# Designing a minibinder against an anti-sigma factor antagonist

An arginine on a loop is the landmark of this site, which is otherwise built from helices. The target is an anti-sigma factor antagonist from the Bacteroidota/Chlorobiota group, and the binder was a 92-residue helical miniprotein. All structures and binding outcomes here are computed predictions, and none comes from an assay.

Target sequence: MTQFLKIDNRDYLIITPGYKSIDASVSNEFKEKLINIIDEGNSYILIDLINVRYIDSIGLAGLISILKNTKDNGDIALSNLSETVKTYFRLTRMDRVFKLYNN

Starting binder: SDEEIKIGMELAGIVKEAVDARRDKGEEVSVEETMEKIRDVLEENGVSEERIEKILEIAEEVLEEAFENIFDEKFVKIGVDSFFLRVLAYLN

A model of the two together, with the target as the first chain:
């Protein structure tokens, strides 16, 4: 079930992937889903990572690719990062690239 | 793009190879030599000089830290990941 959250006067479509890990095995599938959502007109997306325990560099590279493609007319924000994922973002400086929330 | 990811992976591979050669084989691989390899790949792929300079700044930082912590495999892996991901943020 999809919901929206208003951030900075924009409606972000909330998606909650069921993956425990976002890595090479799911990265293409997840990118395709995000591209389809954007093509349907939802270029402001909040990805709720409540179920995600791990992200590797390939999975994160896919998210960076999508973020860069929306930079002029959209945004990809992330929420509910586990402590392990949050630490990985900090150590790789990806907390400076993505907007991070708790919702 | 897929092309940017491939370039980023190639550059990350250059960094990893330099660290492995120095750690595993005792080779005198310098930061400068590694940065020249990175520059060559970026030039071959048409990356602008402005972006090359920024990527080389990241590479220098990552290489210096990796060489200082060369036996800490987790630290080195995080450094290589950081380089890969940060390069993707700068490639268009």
């Amino acid at each position: 079930m999809t919901q929206f959250l208003k951030i900075d006067n924009r409606d972000y479509l909330i998606i909650t992937p069921g993956y425990k890990s976002i890595d090479a095995s799911v990265s293409n599938e997840f990118k395709e889903k995000l591209i389809n959502i954007i093509d349907e007109g939802n270029s402001y997306i909040l990805i709720d990572l409540i179920n995600v325990r791990y992200i590797d560099s390939i999975g994160l590279a896919g998210l960076i690719s999508i973020l860069k493609n929306t930079k002029d007319n959209g945004d990809i924000a992330l929420s509910n990062l586990s402590e392990t994922v949050k630490t990985y973002f900090r150590l790789t400086r990806m907390d400076r690239v993505f907007k991070l929330y708790n919702n | 793009s897929d092309e940017e990811i491939k370039i980023g992976m190639e550059l990350a591979g250059i960094v990893k190879e330099a660290v492995d050669a120095r750690r595993d084989k005792g080779e005198e691989v310098s930061v400068e030599e590694t940065m020249e390899k990175i520059r060559d790949v970026l030039e071959e792929n048409g990356v602008s000089e402005e972006r090359i300079e920024k990527i080389l700044e990241i590479a220098e930082e990552v290489l210096e830290e990796a060489f200082e912590n060369i036996f800490d495999e987790k630290f080195v892996k995080i450094g290589v990941d950081s380089f890969f991901l940060r390069v993707l943020a700068y490639l268009n």

Binder helix 4 lay across a largely hydrophobic patch, while acidic residues on helices 1 and 3 paired with the target's K31, K68 and loop arginine, R93. Each step mutated the binder and was compared with the parent sequence, meaning the best design up to that point.

## The binder's scaffold

Step 1 made E57→D in helix 3, at a position with no lasting hold on the target. Predicted binding was essentially unchanged, and the parent sequence stayed. The shorter acid made no contact either.

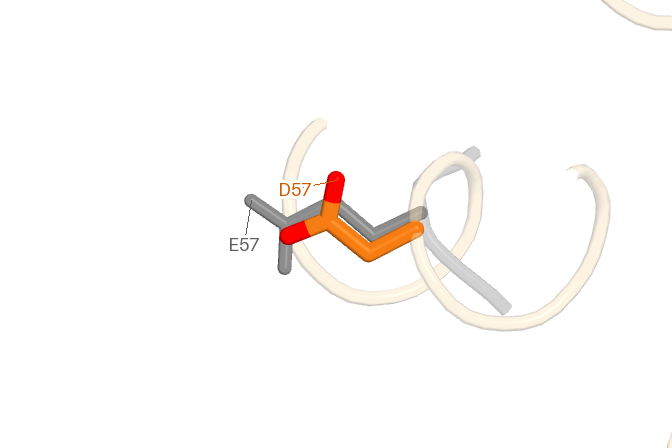
E57→D has no target residue close enough to draw; in close-ups, old side chains are gray, new ones orange and target residues blue. The close-ups each come from a single predicted structure, whose polar contacts are dashed; the text goes by what most predictions agree on, which may be fewer bonds.

Step 2 combined E57→D with L42→A in helix 2, also away from the target. The pair was computed to be favorable and was carried forward. Neither new residue reached the target, but binder L88 gained target I64 and binder I78 lost target Y88. Since E57→D alone was neutral, L42→A probably mattered, perhaps by adjusting how the helices settled.

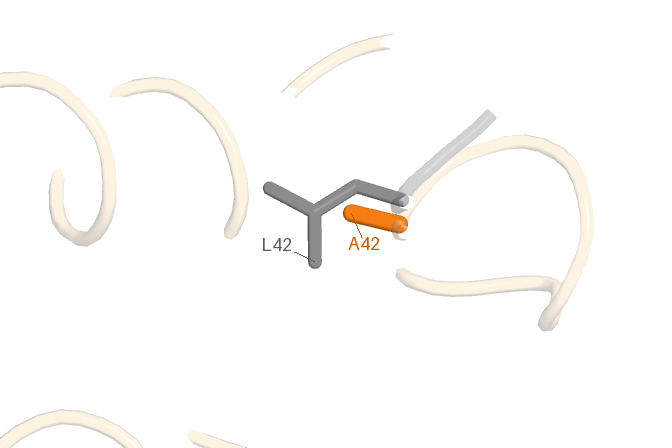
L42→A is shown with no target residue in range.

## The central patch and its charged rim

Step 3 paired E61→Y, at a salt bridge to target R93, with L85→Q, whose leucine nestled among target S57, L60, A61, I64, T92 and M94. Predicted binding was much weaker. No reliable bound arrangement emerged. Burying a polar amide among hydrophobic groups is a likely cause, though the acid was lost too.

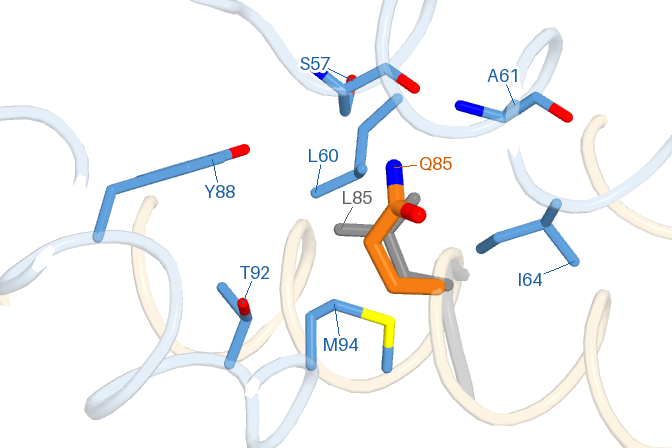
L85→Q, overlaid on the earlier pose, is shown with target L60, I64, T92 and M94.

Step 4 made E4→M, at a salt bridge to target K68, and R86→E, whose arginine lay against target R93 despite their like charges. The predicted effect was strongly negative. E86 formed a salt bridge with R93, but M4 made no steady contact, and binder L88 and L91 lost their backbone hydrogen bonds to K68. The new ion pair apparently could not offset those losses.

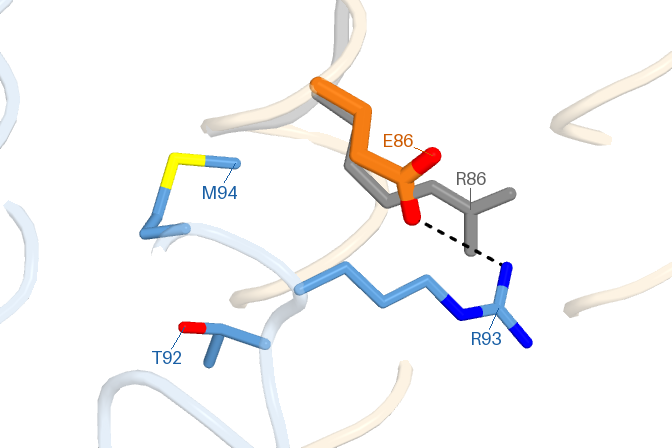
R86→E is shown with target T92, R93 and M94.

Step 5 tried E4→Q at the same K68 bridge, with A89→I, whose alanine grazed target I64 and K68. The variant ranked about level and was not kept. Q4 only brushed K68, while I89 met target I64 and V97 and hydrogen-bonded to K68 through its backbone. A gain and a loss may have cancelled.

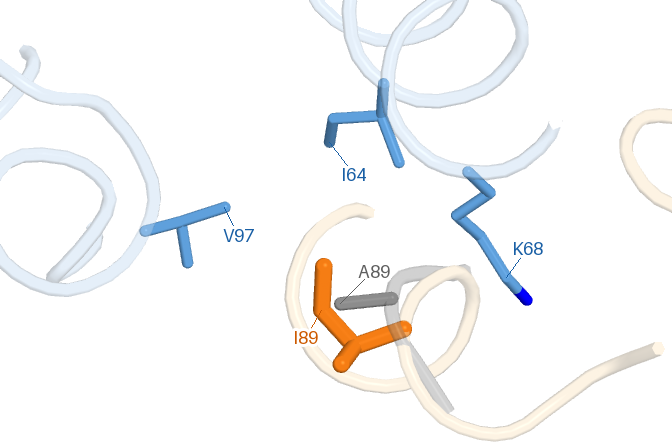
A89→I is shown with target I64, K68 and V97.

Step 6 introduced R86→Y beside target R93 and N92→W, at a terminal residue that skimmed target K68. Predicted binding was sharply reduced. Neither ring found much to touch, and binder L91 lost its hydrogen bond to K68, although binder A89 and Y90 reached target V97. The added bulk may have shifted the helix end.

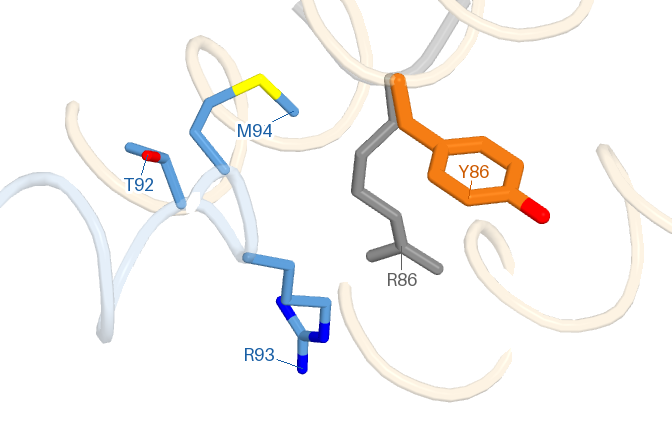
R86→Y is shown with target T92, R93 and M94.

Step 7 joined V31→A, off the interface in helix 2, to A89→L, near target I64 and K68. Predicted binding was improved, making this the parent sequence. L89 rested against target V97, while binder I78 and F84 picked up target Y88 and I58, respectively. Wider hydrophobic coverage is a plausible reason, but neither mutation was tested alone.

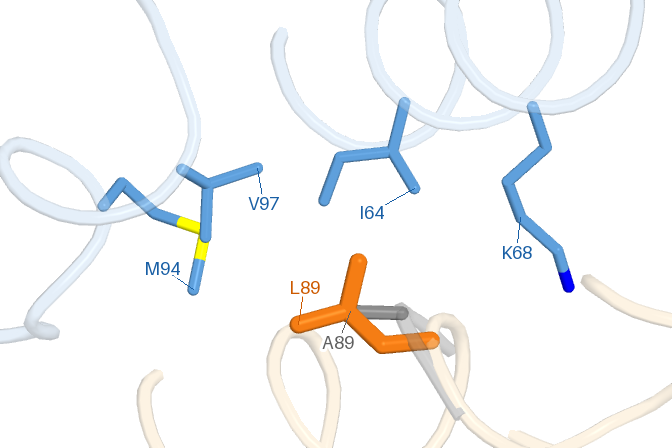
A89→L is shown with target I64, K68, M94 and V97.

Step 8 shortened both binder residues that met target R93, through E61→D and R86→A. This ranked worse. Neither replacement reached the target, and binder S82 and L85 lost target T92 and S57, respectively. Holding the loop may take long side chains.

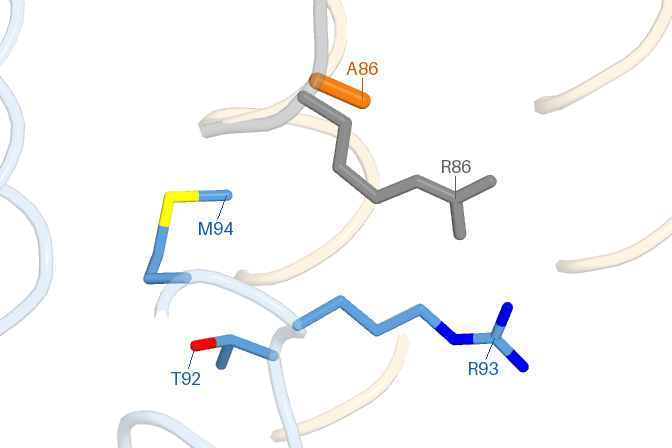
R86→A is shown with target T92, R93 and M94.

## The edges of helix 4 and neighboring helix 1

Step 9 made E4→W at the bridge to target K68, and I78→M, whose isoleucine touched target Y88 and L91. The change was computed to be unfavorable. M78 kept both partners, but W4 had none, and binder S1 lost its backbone hydrogen bond to target S65. Weaker anchoring of helix 1 may explain it.

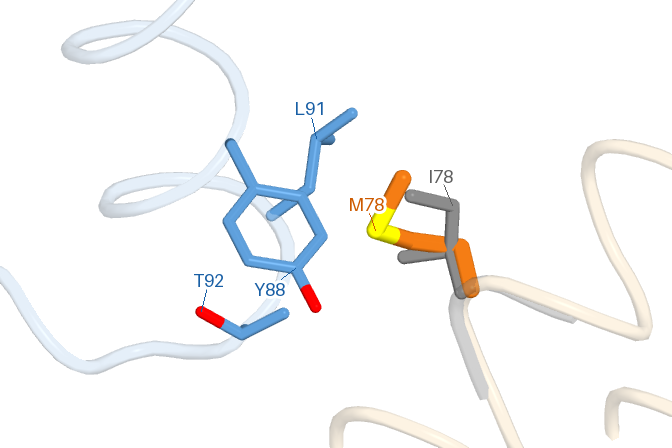
I78→M is shown with target Y88, L91 and T92.

Step 10 changed only L88→Y, where the leucine touched target A61 and its backbone bonded to target K68. Predicted binding was far weaker. The tyrosine reached target A61 and I64, but binder S1, D2 and E4 lost their links to target S65, K31 and K68. The larger ring probably displaced the start of helix 1.

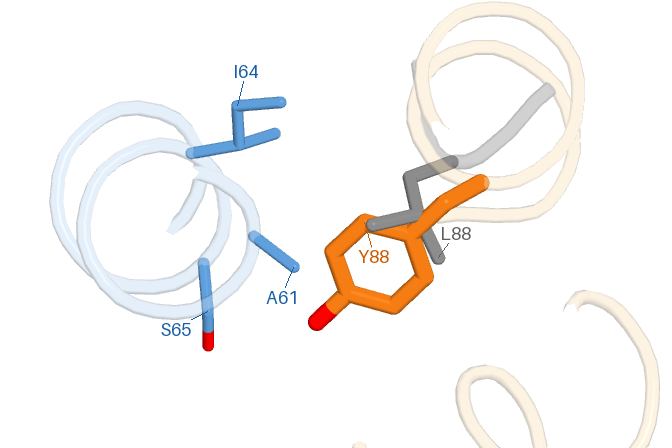
L88→Y is shown with target A61, I64 and S65.

Step 11 combined I78→Q, next to target Y88 and L91, with D81→S, whose aspartate touched target S57 and hydrogen-bonded to target Y88. The variant ranked much worse. Both replacements made only glancing contact, and binder F84 lost target I58. This edge seems to need nonpolar surface, the hydrogen bond, or both.

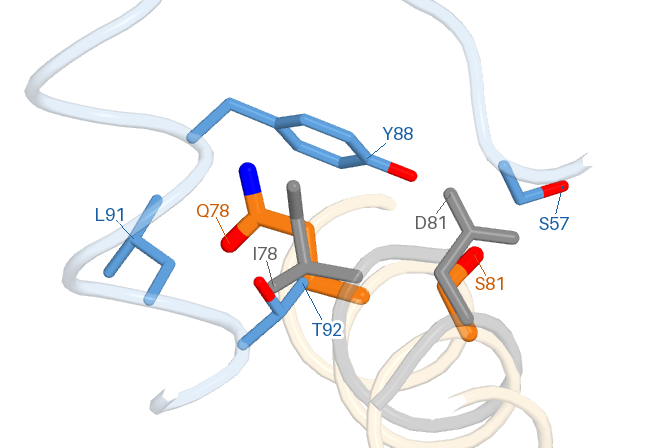
D81→S and I78→Q are shown with target S57, Y88, L91 and T92.

Step 12 altered helix 1 with M9→Q, which had leaned on target I58, and G13→A, which had no partner. Predicted binding was about the same, so the parent sequence stood. Q9 hardly reached I58 and A13 stayed clear, suggesting that the methionine contact was peripheral.

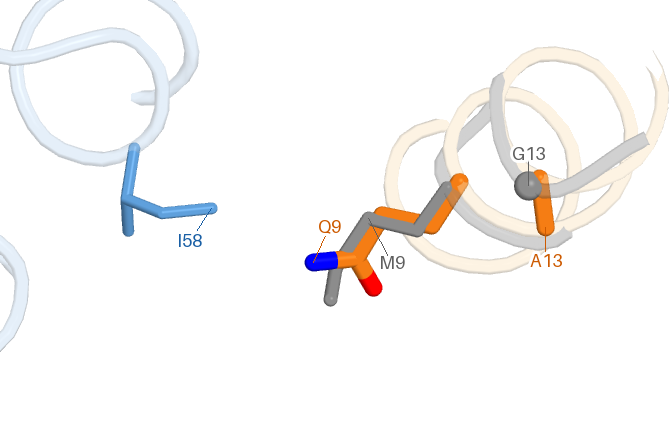
M9→Q and G13→A are shown with target I58.

Step 13 made S82→P, whose serine touched target T92 and bonded to its backbone, and L91→R, whose backbone bonded to target K68. The predicted effect was severely negative. The complex could not be modelled with confidence. Proline may have distorted helix 4, or the arginine may have been repelled by K68.

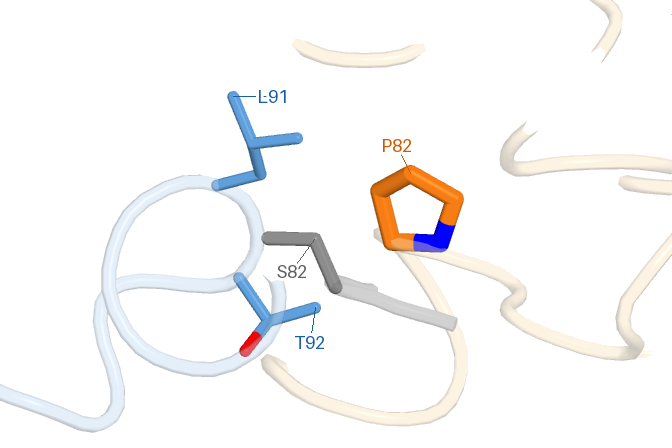
S82→P, overlaid on the earlier pose, is shown with target L91 and T92.

## The core and flanks of helix 4

Step 14 paired L85→I in the central patch with R86→Q beside target R93. Predicted binding was greatly reduced. I85 kept most neighbors but lost target A61, Q86 only grazed R93 and M94, and binder S1, D2 and I5 lost contacts. Isoleucine branches closer to the backbone and may fit less well, though the effects cannot be separated.

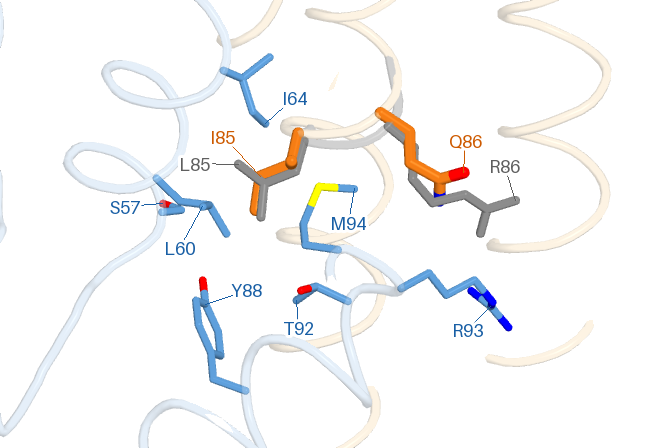
L85→I and R86→Q are shown with target L60, I64, T92, R93 and M94.

Step 15 made I78→A, beside target Y88 and L91, and F83→L, which had no target partner. Predicted binding was weaker. A78 retained only target L91, and binder S1, D2 and I5 again lost contacts. Gains elsewhere, including a salt bridge from binder E65 to target R93, apparently did not compensate.

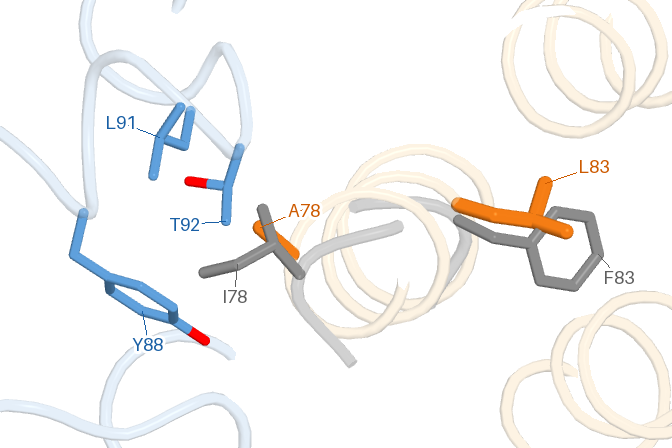
I78→A is shown with target Y88, L91 and T92.

Step 16 made V87→A, at a helix 4 position that did not engage the target. It ranked better and became the parent sequence. A87 did not engage it either, so contacts do not explain the result. Alanine's greater preference for helices might.

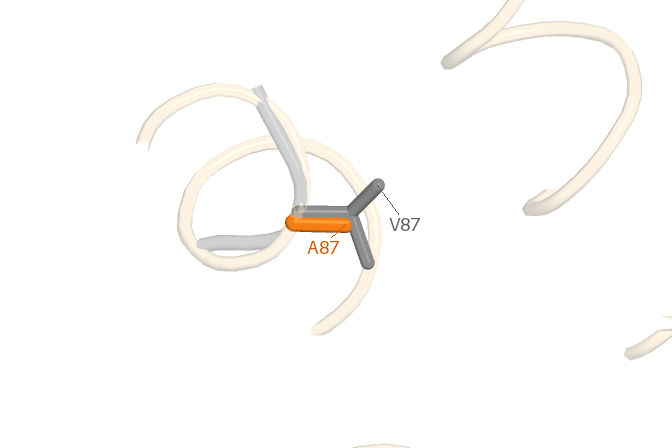
V87→A is shown with no target residue in range.

Step 17 tried S1→N, at the backbone bond to target S65, with S82→R, next to target T92. The predicted effect was neutral, and the pair was dropped. N1 lost its contact, while R82 bonded to the backbone of target L91 and lay along T92 and R93. That gain may have balanced the lost bond and the charge repulsion.

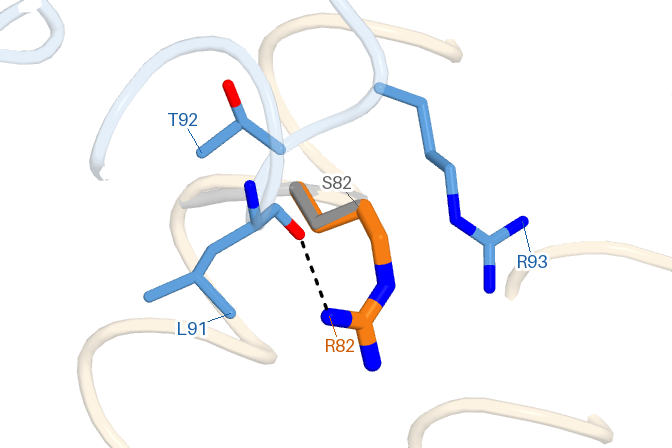
S82→R is shown with target L91, T92 and R93.

Step 18 combined I78→A, by then touching only target L91, with S82→L beside target T92. This was computed to be highly unfavorable. A78 kept its partner and L82 met T92 and R93, but binder R86 lost R93 and binder L85 lost target S57. A bulky side chain unable to hydrogen-bond may suit this loop edge poorly.

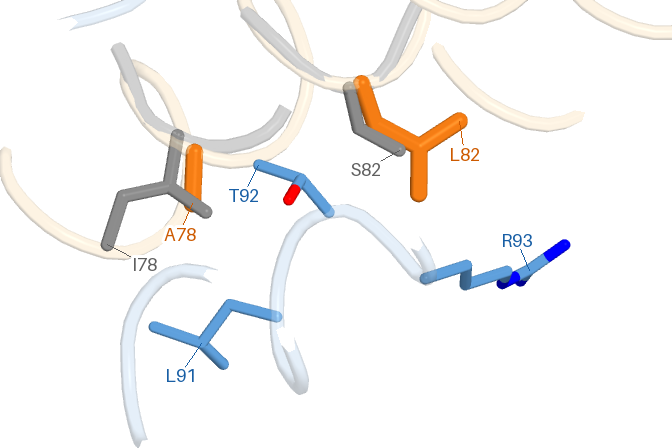
S82→L and I78→A are shown with target L91, T92 and R93.

Step 19 made M9→R and L89→N, at residues resting on target I58 and V97, respectively. Predicted binding was much weaker. R9 still touched I58, whereas N89 merely skimmed target I64, K68 and V97. Lost hydrophobic cover at V97 is a likely contributor, though the added charge could also matter.

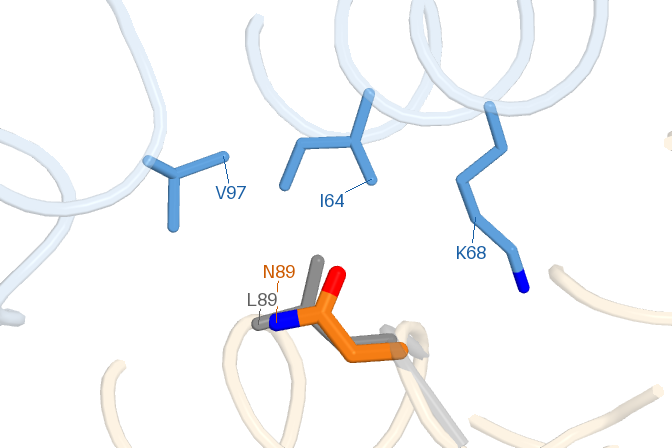
L89→N is shown with target I64, K68 and V97.

## What the target wants from a binder

The best design came from step 16 and carried V31→A, L42→A, E57→D, V87→A and A89→L. It ranked far better than the start, with a confidently predicted interface.

Final binder: SDEEIKIGMELAGIVKEAVDARRDKGEEVSAEETMEKIRDVAEENGVSEERIEKILDIAEEVLEEAFENIFDEKFVKIGVDSFFLRALLYLN

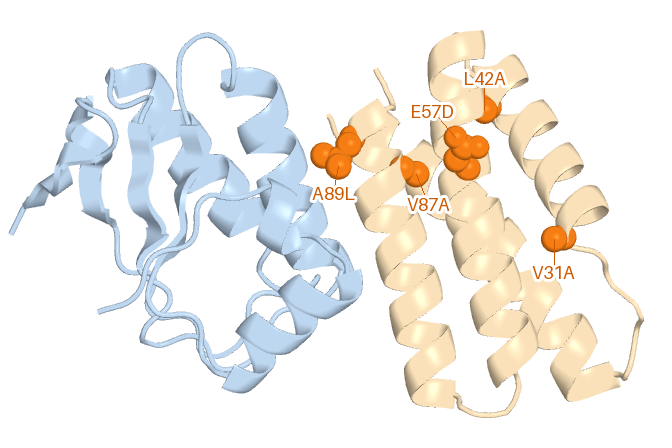
The final complex shows the target in pale blue, the binder in pale orange and the mutated side chains as orange spheres.

The predictions favor a hydrophobic face on binder helix 4, with L85 in the central patch, F84 over target I58, L88 against target A61, an aliphatic residue at 89 covering target V97, and I78 near target L91. Around it, they favor polar anchors: binder D81 bonding to target Y88, and acids at binder positions 2, 4 and 61 facing target K31, K68 and R93. Alanines at binder positions 31, 42 and 87 accompanied the gains without touching the target.

The predictions argue against tyrosine at binder position 88, polar residues at 78, 85 or 89, and proline or leucine at 82. Every variant that replaced binder R86 also ranked worse, despite the like charge nearby. Apart from the tyrosine, these warnings come from paired mutations, so they are less certain for any single residue.